# Fitting an antibody to a DUF6894 domain

An exposed beta sheet poses a mixed chemical problem. Charged side chains need partners to replace the water they lose, backbone groups need hydrogen bonds, and small hydrophobic residues leave flat patches to cover. This site on a DUF6894 domain-containing protein from Mesorhizobium presents all three.

Target sequence: MPVFFFDIQDGKTRSPDTEGTEYLGIAEAQADAIRMLVAIAQDEWHDGVKSALAVQVYDDKHRPVVAAKIDCAVTVYDGPLRAN

Starting antibody Fv: VH: QVQLVESGGGVVRPGRSLRLSCAASGFTISNYDMNWVRQAPGKGLEWVAYISGTFGFIYYRDSVKGRFTISRDDSKNTLYLQMNSLRTEDTAVYYCAREPLIRPGYRVDEDDGEVWGLGTTVTVSS VL: DIVMTQSPLSLSVTPGEPASISCRSSQSLEEKYFFIYLDWYLQKPGHSPQLLIYLVSNRASGVPDRFSGSGSGTEYTLKISRVEAEDVGVYYCMQSHPNTSTFGQGTKLEIK

In silico complex, binder last:
Amino acid sequence: MPVFFFDIQDGKTRSPDTEGTEYLGIAEAQADAIRMLVAIAQDEWHDGVKSALAVQVYDDKHRPVVAAKIDCAVTVYDGPLRAN
Amino acid sequence: QVQLVESGGGVVRPGRSLRLSCAASGFTISNYDMNWVRQAPGKGLEWVAYISGTFGFIYYRDSVKGRFTISRDDSKNTLYLQMNSLRTEDTAVYYCAREPLIRPGYRVDEDDGEVWGLGTTVTVSS
Amino acid sequence: DIVMTQSPLSLSVTPGEPASISCRSSQSLEEKYFFIYLDWYLQKPGHSPQLLIYLVSNRASGVPDRFSGSGSGTEYTLKISRVEAEDVGVYYCMQSHPNTSTFGQGTKLEIK
């Protein structure tokens, strides 16, 4: 079965995959990459939205085959308009 | 031959603007994480700004947020630093730097290593 | 907001002797899901900086094995087992966590 490697990025920091994981194909590797991003965001974004998370997936010839990101932006507006 | 060449430095008064350019040759700039790093005369290194390759994430040191803007033009293979509201403490040599692309197994291929330009000098004085 | 403090700030070494440079962070650099982003750079006189060590302990391409890095938490060390003349310059540690990078103030290495 094909092997894929995951390089996960949070801000400027990365977690390059050193071992790789076997999947039935690229579609399964892609699905797992998305689950990884969601799980990290859920665990790390407890008290608010952090910077974007991303993943680059490589095949066993070290070529990039999937890129995915998750980000969230929050706008906080002032309260009700002040009485003039 | 992999190369970074900075330009656009000069002498300006406080409150003015400058735009630095960093022309890349021998590689595609949008494939790599890029930084601006500065060094005041006789002082140490100071990170200024970052733009990631594939995703284009952008971060700044706090002292330049709102004044400086990092960007790149992929059609020109060039990184920029727009510097507004310049202050005397912004006086430095500004380096453009490509981060190494670290592949699985902590491997950095020969063509994926770090690259630094020679720097361009910015002087902010009355 | 992380402050990196290097010691010593200056080092004078007889060729062939070992050297050690430490770097302390104002908070732990350890991450739950990510490696410790602590790098070491050398800036030789009149040159742009060059990467020596990345992710605490990995030597960059072309860096001799007399250079080694180690550390965890808030304490990190660069060691040179036998100093050579071409090692002259200023050594910087740098952290990246997670959105910004901070250099230490630098350690100047000279040959006696």
């Amino acid at each position: 079965m094909p092997v894929f490697f995951f390089d996960i990025q949070d801000g400027k920091t990365r977690s390059p995959d050193t071992e790789g994981t076997e999947y039935l194909g690229i579609a399964e590797a892609q699905a797992d990459a998305i689950r990884m991003l969601v799980a990290i965001a859920q665990d790390e974004w407890h008290d608010g939205v952090k910077s974007a998370l991303a993943v680059q997936v490589y095949d066993d010839k070290h070529r990039p085959v999937v890129a995915a990101k998750i980000d969230c932006a929050v706008t906080v507006y002032d309260g009700p308009l002040r009485a003039n | 031959q992999v190369q970074l060449v900075e330009s656009g430095g000069g002498v300006v008064r406080p409150g003015r603007s400058l735009r630095l350019s960093c022309a890349a040759s021998g590689f595609t700039i949008s494939n790599y994480d890029m930084n601006w790093v500065r060094q005041a005369p006789g002082k140490g290194l100071e990170w200024v700004a970052y733009i990631s390759g594939t995703f284009g994430f952008i971060y700044y040191r706090d002292s330049v947020k709102g004044r400086f803007t990092i960007s790149r033009d992929d059609s020109k293979n060039t990184l920029y630093l727009q510097m507004n509201s310049l202050r005397t403490e912004d006086t430095a040599v500004y380096y453009c730097a490509r981060e190494p692309l670290i592949r699985p197994g902590y491997r950095v291929d020969e063509d994926d290593g770090e690259v630094w330009g020679l720097g361009t000098t910015v002087t902010v004085s009355s | 907001d992380i402050v990196m403090t290097q010691s010593p700030l200056s080092l004078s070494v007889t060729p062939g002797e070992p050297a050690s440079i430490s770097c302390r962070s104002s908070q732990s650099l350890e991450e739950k899901y990510f490696f410790i982003y602590l790098d070491w750079y050398l800036q030789k006189p009149g040159h742009s900086p060059q990467l020596l060590i990345y992710l605490v302990s990995n030597r960059a391409s072309g860096v001799p094995d007399r250079f080694s890095g180690s550390g965890s938490g808030t304490e990190y060390t660069l060691k040179i087992s036998r100093v050579e003349a071409e090692d002259v310059g200023v050594y910087y540690c740098m952290q990246s966590h997670p959105n910004t990078s901070t250099f230490g103030q630098g350690t100047k290495l000279e040959i006696k």

Numbering is sequential along each chain, not by an antibody scheme. The structures and changes in binding described here are predictions, not measurements. Each candidate is built from, and compared with, the best design so far, called the incumbent.

## 1. Heavy Y50L and light Y33L

Heavy Y50, in CDR-H2, hydrogen-bonds to target Q9 and rests against K12. Light Y33, in CDR-L1, contacts target S15, I40, D43 and E44. The variant behaves as a compromised binder in the prediction and is set aside. No reliable pose emerges, so the cause is uncertain, though leucine has neither tyrosine's ring nor its hydroxyl.

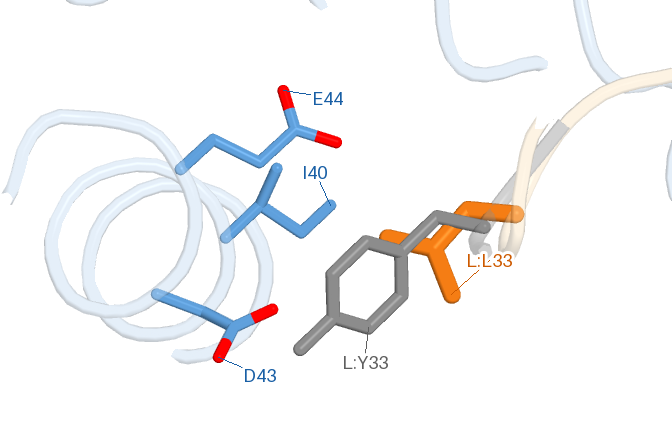
Light Y33L beside target I40, D43 and E44, with the old side chain gray, the new one orange and target residues blue. In every panel, a dashed line is a polar contact in that particular model; the text follows the consensus of the predictions, so the two can differ.

## 2. Heavy E110P, light E31R and light Y37N

Heavy E110 (CDR-H3) and light E31 (CDR-L1) make no lasting target contact. Light Y37 (CDR-L1) lies against target T13 and R14 and hydrogen-bonds to the R14 backbone. The predicted outcome is a gain in binding, making this the incumbent.

Light R31 forms salt bridges with target D10 and E44, light N37 keeps the backbone bond, and heavy P110 stays unengaged. The new charge pairing may help, but no change is isolated here.

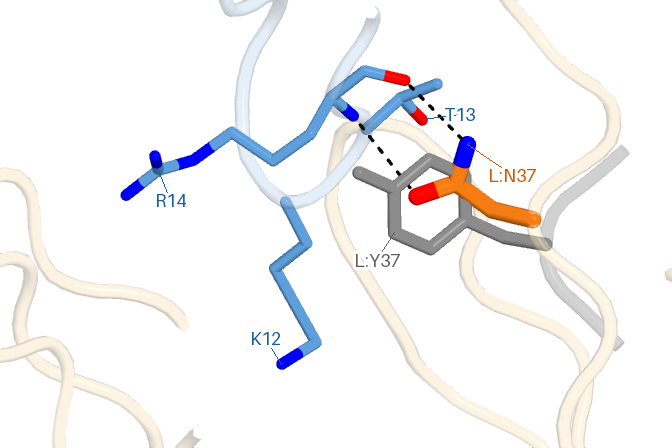
Light Y37N beside target K12, T13 and R14.

## 3. Heavy G105N

Heavy G105, in CDR-H3, shares a backbone hydrogen bond with target D17. With asparagine there, predicted affinity is neither gained nor lost, and the incumbent stays. Heavy N105 only grazes target D17, T18 and H62, but shifted contacts nearby may compensate.

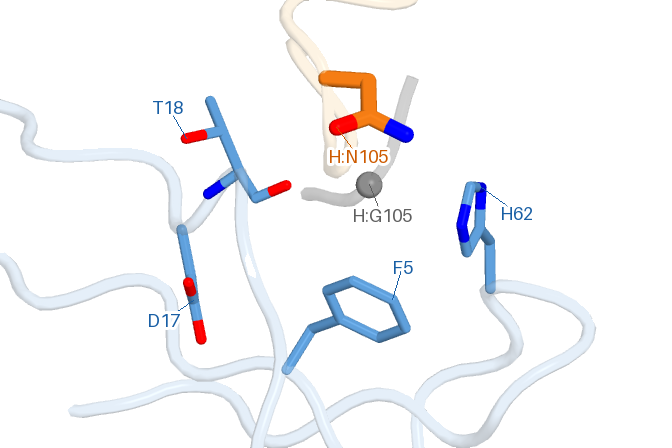
Heavy G105N beside target F5, D17, T18 and H62.

## 4. Heavy Y50D, light Y33H and light N99Y

Heavy Y50 meets target Q9 and K12, light Y33 reaches target I40, D43 and E44, and light N99 (CDR-L3) bonds to the backbone of target K50. The changes appear to impair modelled binding and are dropped.

Heavy D50 forms a salt bridge with target K12, light H33 keeps most of tyrosine's contacts, and light Y99 lies against target G11, K50 and S51. Heavy D33 loses its salt bridge with target R14, so the new charge pair may not repay the losses around it.

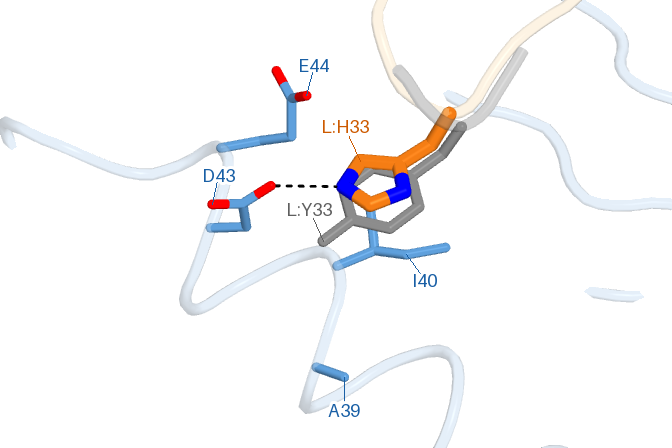
Light Y33H beside target A39, I40, D43 and E44.

## 5. Heavy S52D, heavy R107W and light Y33G

Heavy S52 (CDR-H2) brushes target Q9, heavy R107 (CDR-H3) has no stable partner, and light Y33 covers target I40, D43 and E44. The changes yield a binder predicted to grip just as firmly as the incumbent, which stays.

Heavy D52 bonds to target Q9 and pairs with R14, while heavy W107 meets target H62. Light G33 merely skims target S15. Either the missing ring matters little or the new contacts offset it.

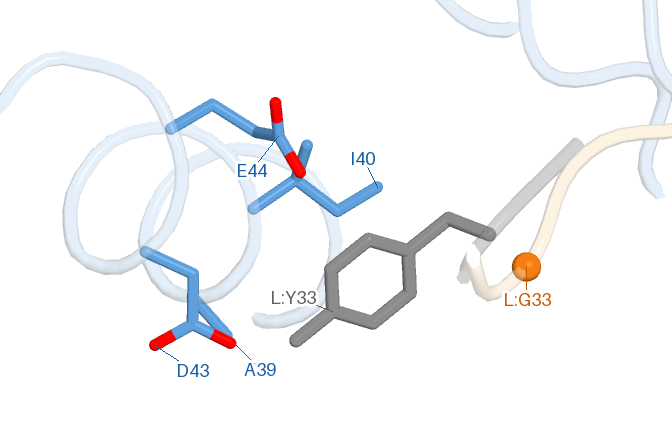
Light Y33G beside target A39, I40, D43 and E44.

## 6. Heavy Y59W and light F34H

Heavy Y59 (CDR-H2) rests on target G11, and light F34 (CDR-L1) sits among target I8, Q9, D10, T13, S15 and I40. The pair is likely detrimental to binding, by prediction, and is not kept.

Heavy W59 adds target S51. Light H34 hydrogen-bonds to target D10, S15 and E44 but packs less widely. Polar bonds may be a poor trade for that packing, though the bulkier tryptophan could also be responsible.

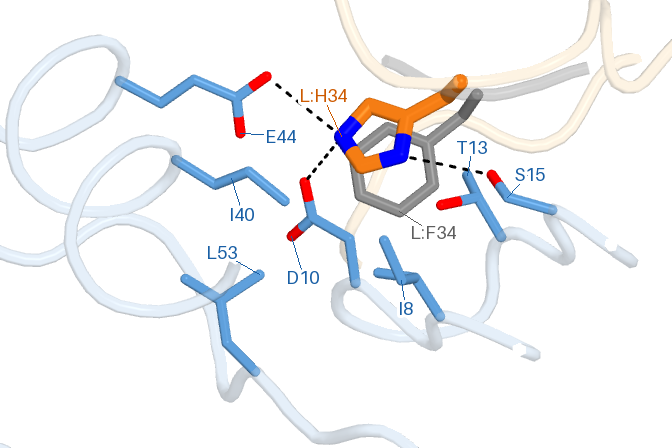
Light F34H among target I8, D10, T13, S15, I40 and E44.

## 7. Light P98K

Light P98, in CDR-L3, touches target D10 and bonds backbone to backbone with K12. The variant behaves as the incumbent's equal in predicted binding and is not adopted. Light K98 keeps that bond and adds a backbone bond to target T13, suggesting that the main chain does much of the work here.

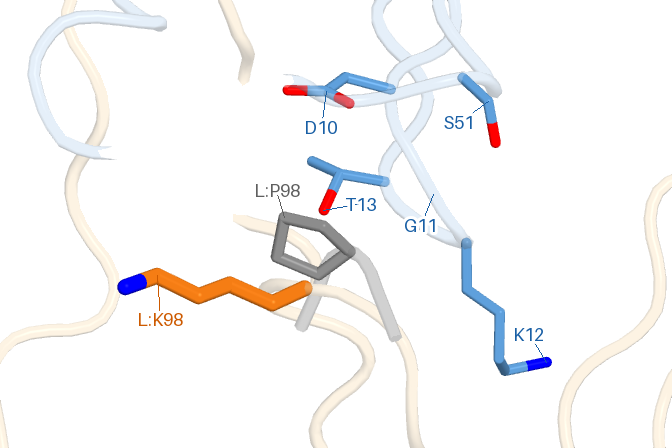
Light P98K beside target D10, G11, K12 and T13.

## 8. Heavy F57W and light S101A

Heavy F57 (CDR-H2) covers target A52, A54 and K69, while light S101 (CDR-L3) hydrogen-bonds to target K12. The computed outcome is no real change in binding, so the incumbent holds.

Heavy W57 spreads over target Q9, G11, A52, L53 and A54. Light A101 still touches target K12 but loses the hydrogen bond. Broader packing may balance that loss.

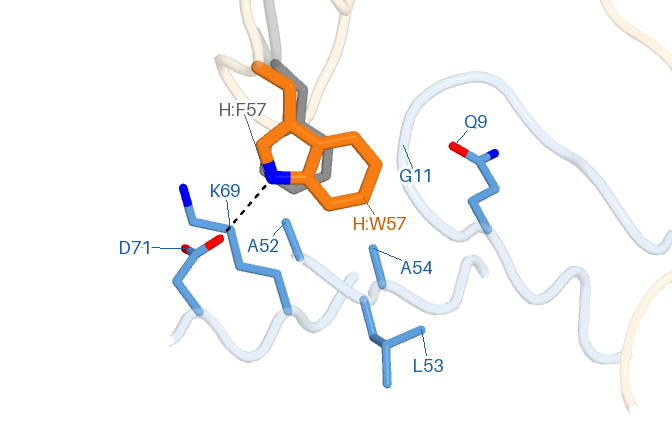
Heavy F57W beside target Q9, G11, A52, L53, A54 and K69.

## 9. Heavy Y106G

Heavy Y106, in CDR-H3, leans on target H62. With its ring removed, affinity is expected neither to rise nor to fall, and the incumbent remains. Heavy G106 scarcely reaches target T18, so the ring probably contributes little.

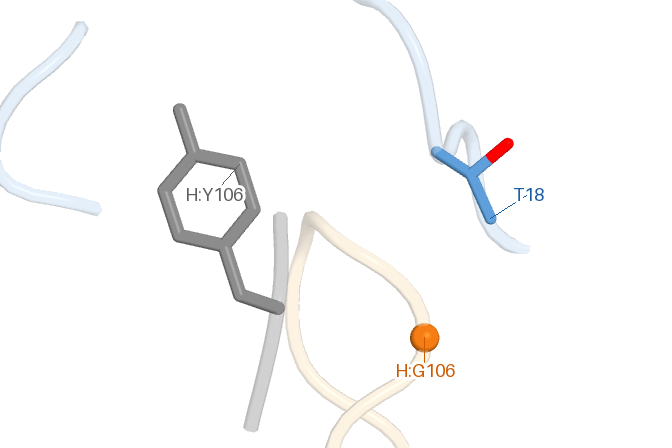
Heavy Y106G near target T18, with the old binder laid onto the new pose.

## 10. Light N37Y and light H97D

Light N37 touches target T13 and bonds to the R14 backbone. Light H97, in CDR-L3, only brushes target K12 and T13. The changes appear to improve predicted binding, and both carry forward.

Light Y37 keeps the backbone bond and restores packing against target R14, plausibly because a broad ring suits arginine's long side chain. Light D97 remains at the fringe. This comparison cannot divide the credit.

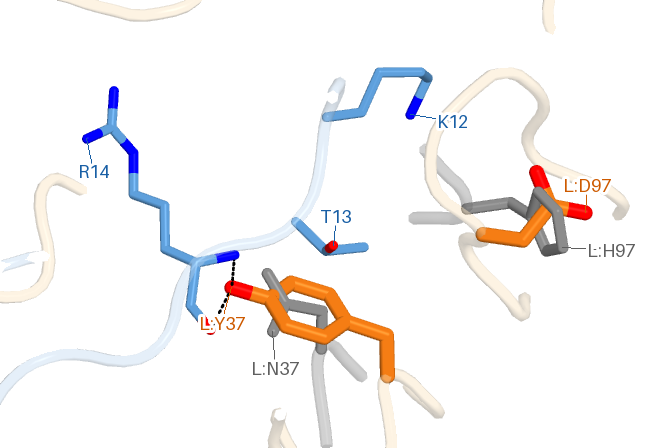
Light N37Y and light H97D beside target K12, T13 and R14.

## 11. Heavy Y50L and heavy R103Y

Heavy Y50 still engages target Q9 and K12, while heavy R103 (CDR-H3) has no persistent contact. The changes yield a binder predicted to grip far less firmly, and are discarded.

Heavy L50 loses the bond to target Q9 and hardly reaches K12, while heavy Y103 settles against target H62. Losing tyrosine at heavy 50 is a plausible cause, but heavy G105 also loses its backbone bond to target D17.

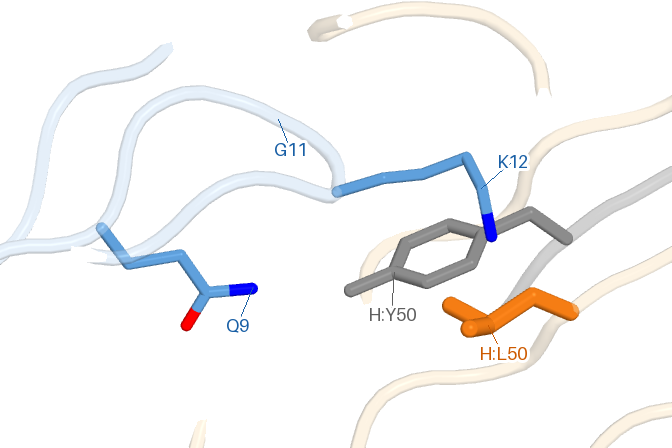
Heavy Y50L beside target Q9, G11 and K12.

## 12. Heavy Y50G and light R31P

Heavy Y50 spans target Q9 and K12. Light R31 pairs with target D10 and hydrogen-bonds to T13. Replacing them is likely detrimental to computed binding, so the incumbent stands. Neither new residue holds a target contact. Glycine may leave a gap, and proline may constrain CDR-L1.

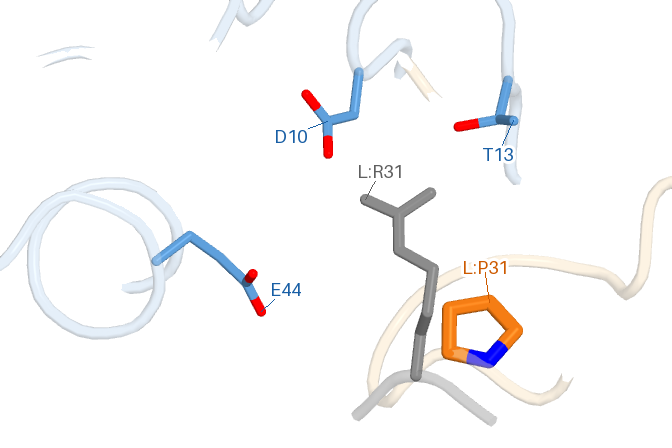
Light R31P beside target D10, T13 and E44.

## 13. Heavy P110E

Heavy P110 has no regular contact with the target. The variant behaves as an equivalent binder in the model, and the incumbent is unchanged. Glutamate finds no partner either, suggesting that this position lies outside the working interface.

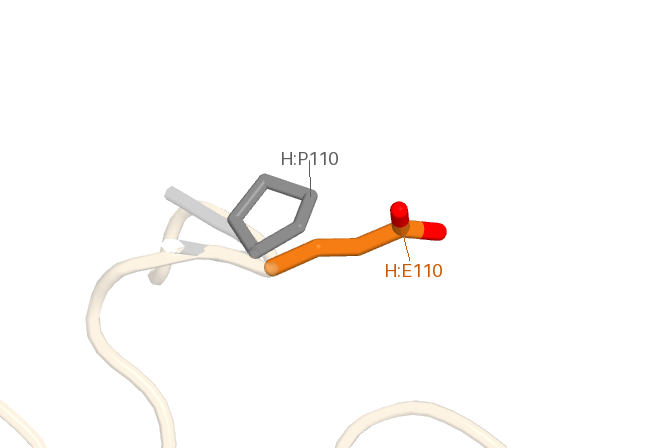
Heavy P110E, with no target residue close enough to draw.

## 14. Light R31E

Light R31 makes a salt bridge with target D10 and a hydrogen bond to T13. As a result of reversing its charge, predicted affinity is gained, and this becomes the incumbent.

Light E31 has no steady partner. Light Y33 loosens from target S15 and I40, while heavy F55 gains target A68 and K69 and heavy F57 gains target L53. The antibody may be settling better onto the sheet, since the local contacts alone do not explain the gain.

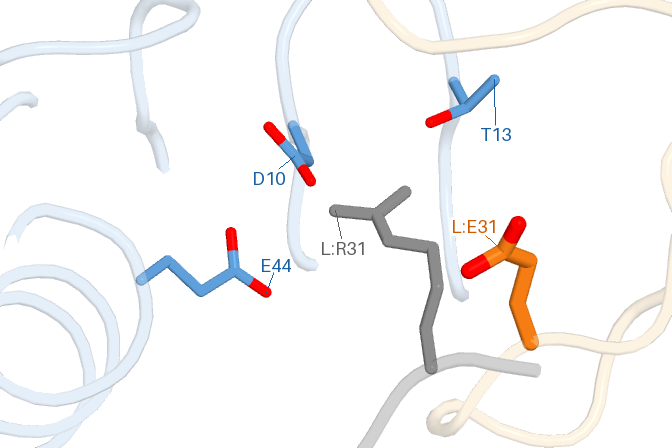
Light R31E beside target D10, T13 and E44.

## 15. Light Y33S, light P98H and light S101Y

Light Y33 now only skims target S15 and I40. Light P98 contacts target D10 and K12, and light S101 bonds to that same lysine. The changes appear to impair predicted binding severely and are dropped. The variant cannot be placed with confidence, so crowding of target K12 by the larger side chains is only a guess.

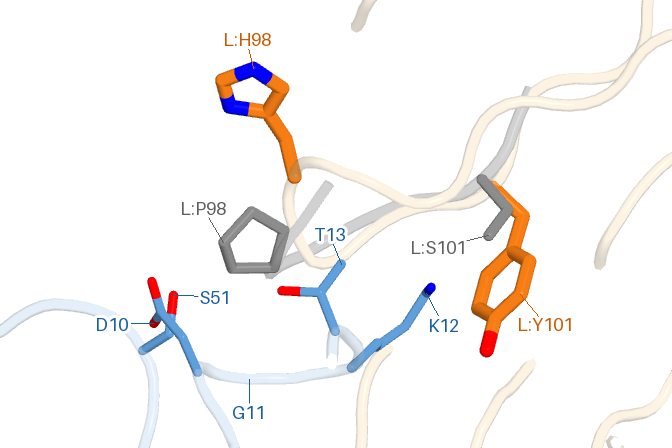
Light P98H and light S101Y near target D10, G11, K12 and T13, with the variant laid onto the earlier design's pose.

## 16. Heavy I102S, heavy G105T and light P98N

Heavy I102 (CDR-H3) rests on target P16, heavy G105 bonds to the target D17 backbone, and light P98 meets target D10 and K12. The changes yield a binder expected to grip less firmly, and the incumbent stays.

Heavy S102 bonds to target D7, heavy T105 touches target H62, and light N98 preserves proline's contacts. Heavy P104 loses target F6, D7 and P16, so disturbed CDR-H3 packing may be the cause.

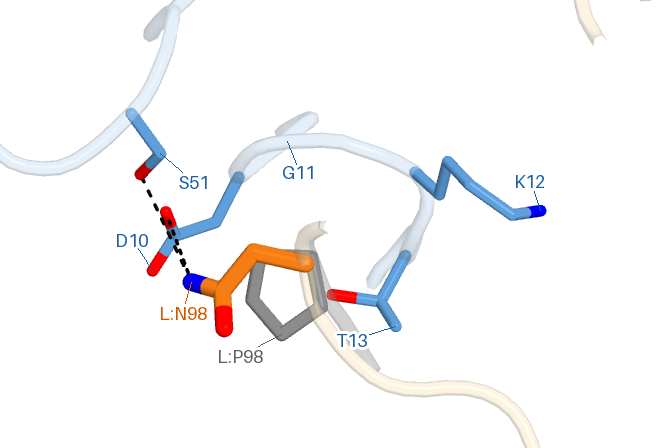
Light P98N beside target D10, G11, K12 and T13.

## 17. Heavy F57I, heavy L101P and light Y37F

Heavy F57 covers target Q9, A52, L53, A54 and K69, and heavy L101 (CDR-H3) grazes target Y58. Light Y37 lies against target T13 and R14, bonding to S15 and the R14 backbone. The combination is predicted to be strongly detrimental to binding and is discarded.

No dependable pose is available. A lost ring, a constrained loop and a missing hydroxyl could each contribute.

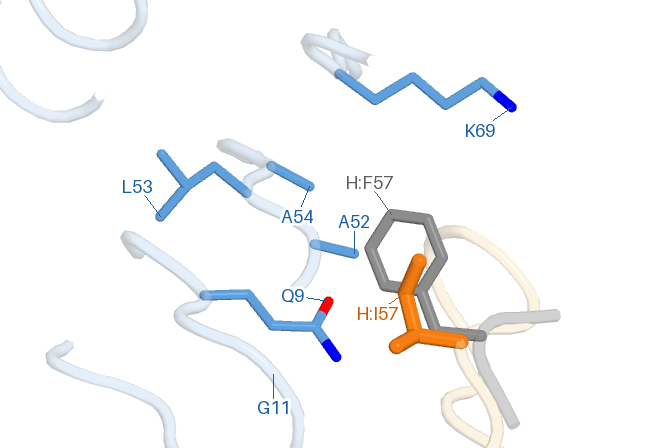
Heavy F57I near target Q9, A52, L53, A54 and K69, with the variant laid onto the earlier design's pose.

## 18. Light Y37N

Light Y37 engages target T13, R14 and S15. The predicted outcome of substituting asparagine is a large loss of binding, so tyrosine stays.

Light N37 still touches target T13 and hydrogen-bonds to R14, but loses the packing against R14 and the bond to S15. Tyrosine's reach and surface probably matter. Candidate 2 carries this same change alongside others, which may mask its cost.

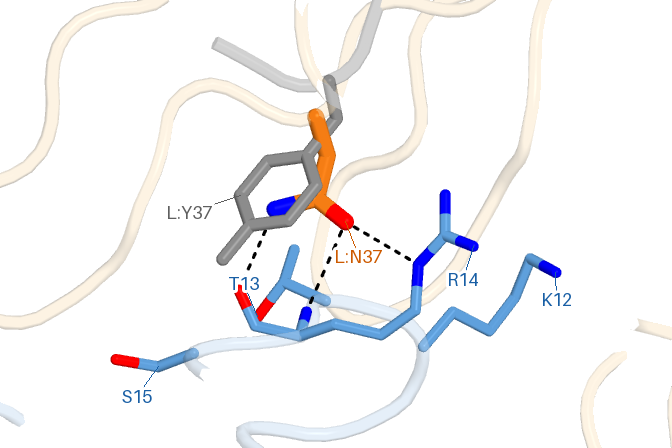
Light Y37N beside target K12, T13, R14 and S15.

## The resulting design

The best design overall is candidate 14: VH: QVQLVESGGGVVRPGRSLRLSCAASGFTISNYDMNWVRQAPGKGLEWVAYISGTFGFIYYRDSVKGRFTISRDDSKNTLYLQMNSLRTEDTAVYYCAREPLIRPGYRVDPDDGEVWGLGTTVTVSS VL: DIVMTQSPLSLSVTPGEPASISCRSSQSLEEKYFFIYLDWYLQKPGHSPQLLIYLVSNRASGVPDRFSGSGSGTEYTLKISRVEAEDVGVYYCMQSDPNTSTFGQGTKLEIK

It differs from the start by heavy E110P and light H97D and is predicted to bind far better, with moderate confidence in the interface. Reversing the proline is neutral in candidate 13, which points toward light D97. Its negative charge may suit nearby target K12, but its faint contacts do not establish that.

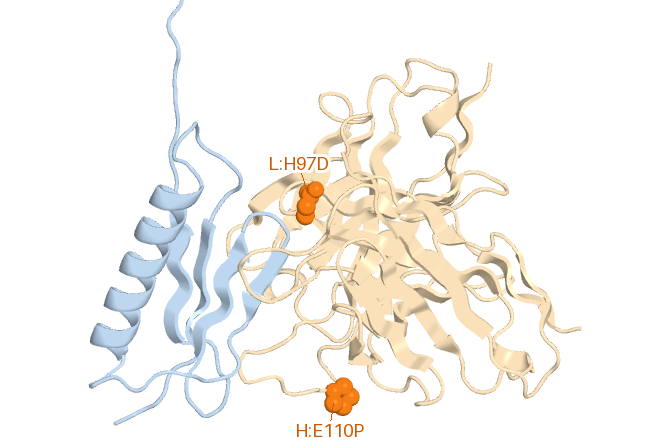
The final complex, with the target pale blue, the binder pale orange and side chains that differ from the start as orange spheres.

## What this target wants

The predictions favor surrounding the target strand around K12 and R14 with rings and polar partners. Tyrosine at light 37 has the clearest support. Tyrosine also looks preferable at heavy 50, where every replacement fares worse, though always alongside other changes. In the final model, acidic heavy D33 pairs with target R14, while heavy W47, the light P98 backbone and small light S101 meet target K12.

Elsewhere, the models favor aromatic heavy F55 and F57 over the alanine-rich sheet, and hydrophobic heavy I102 and P104 against target P16. Aspartate appears useful at light 97, and glutamate outranks arginine at light 31. Heavy 106 and 110 tolerate the changes tried.

The predictions argue against trading broad packing for small polar side chains and, more tentatively, against adding bulk near target K12. They also caution against keeping a residue merely because it forms a salt bridge.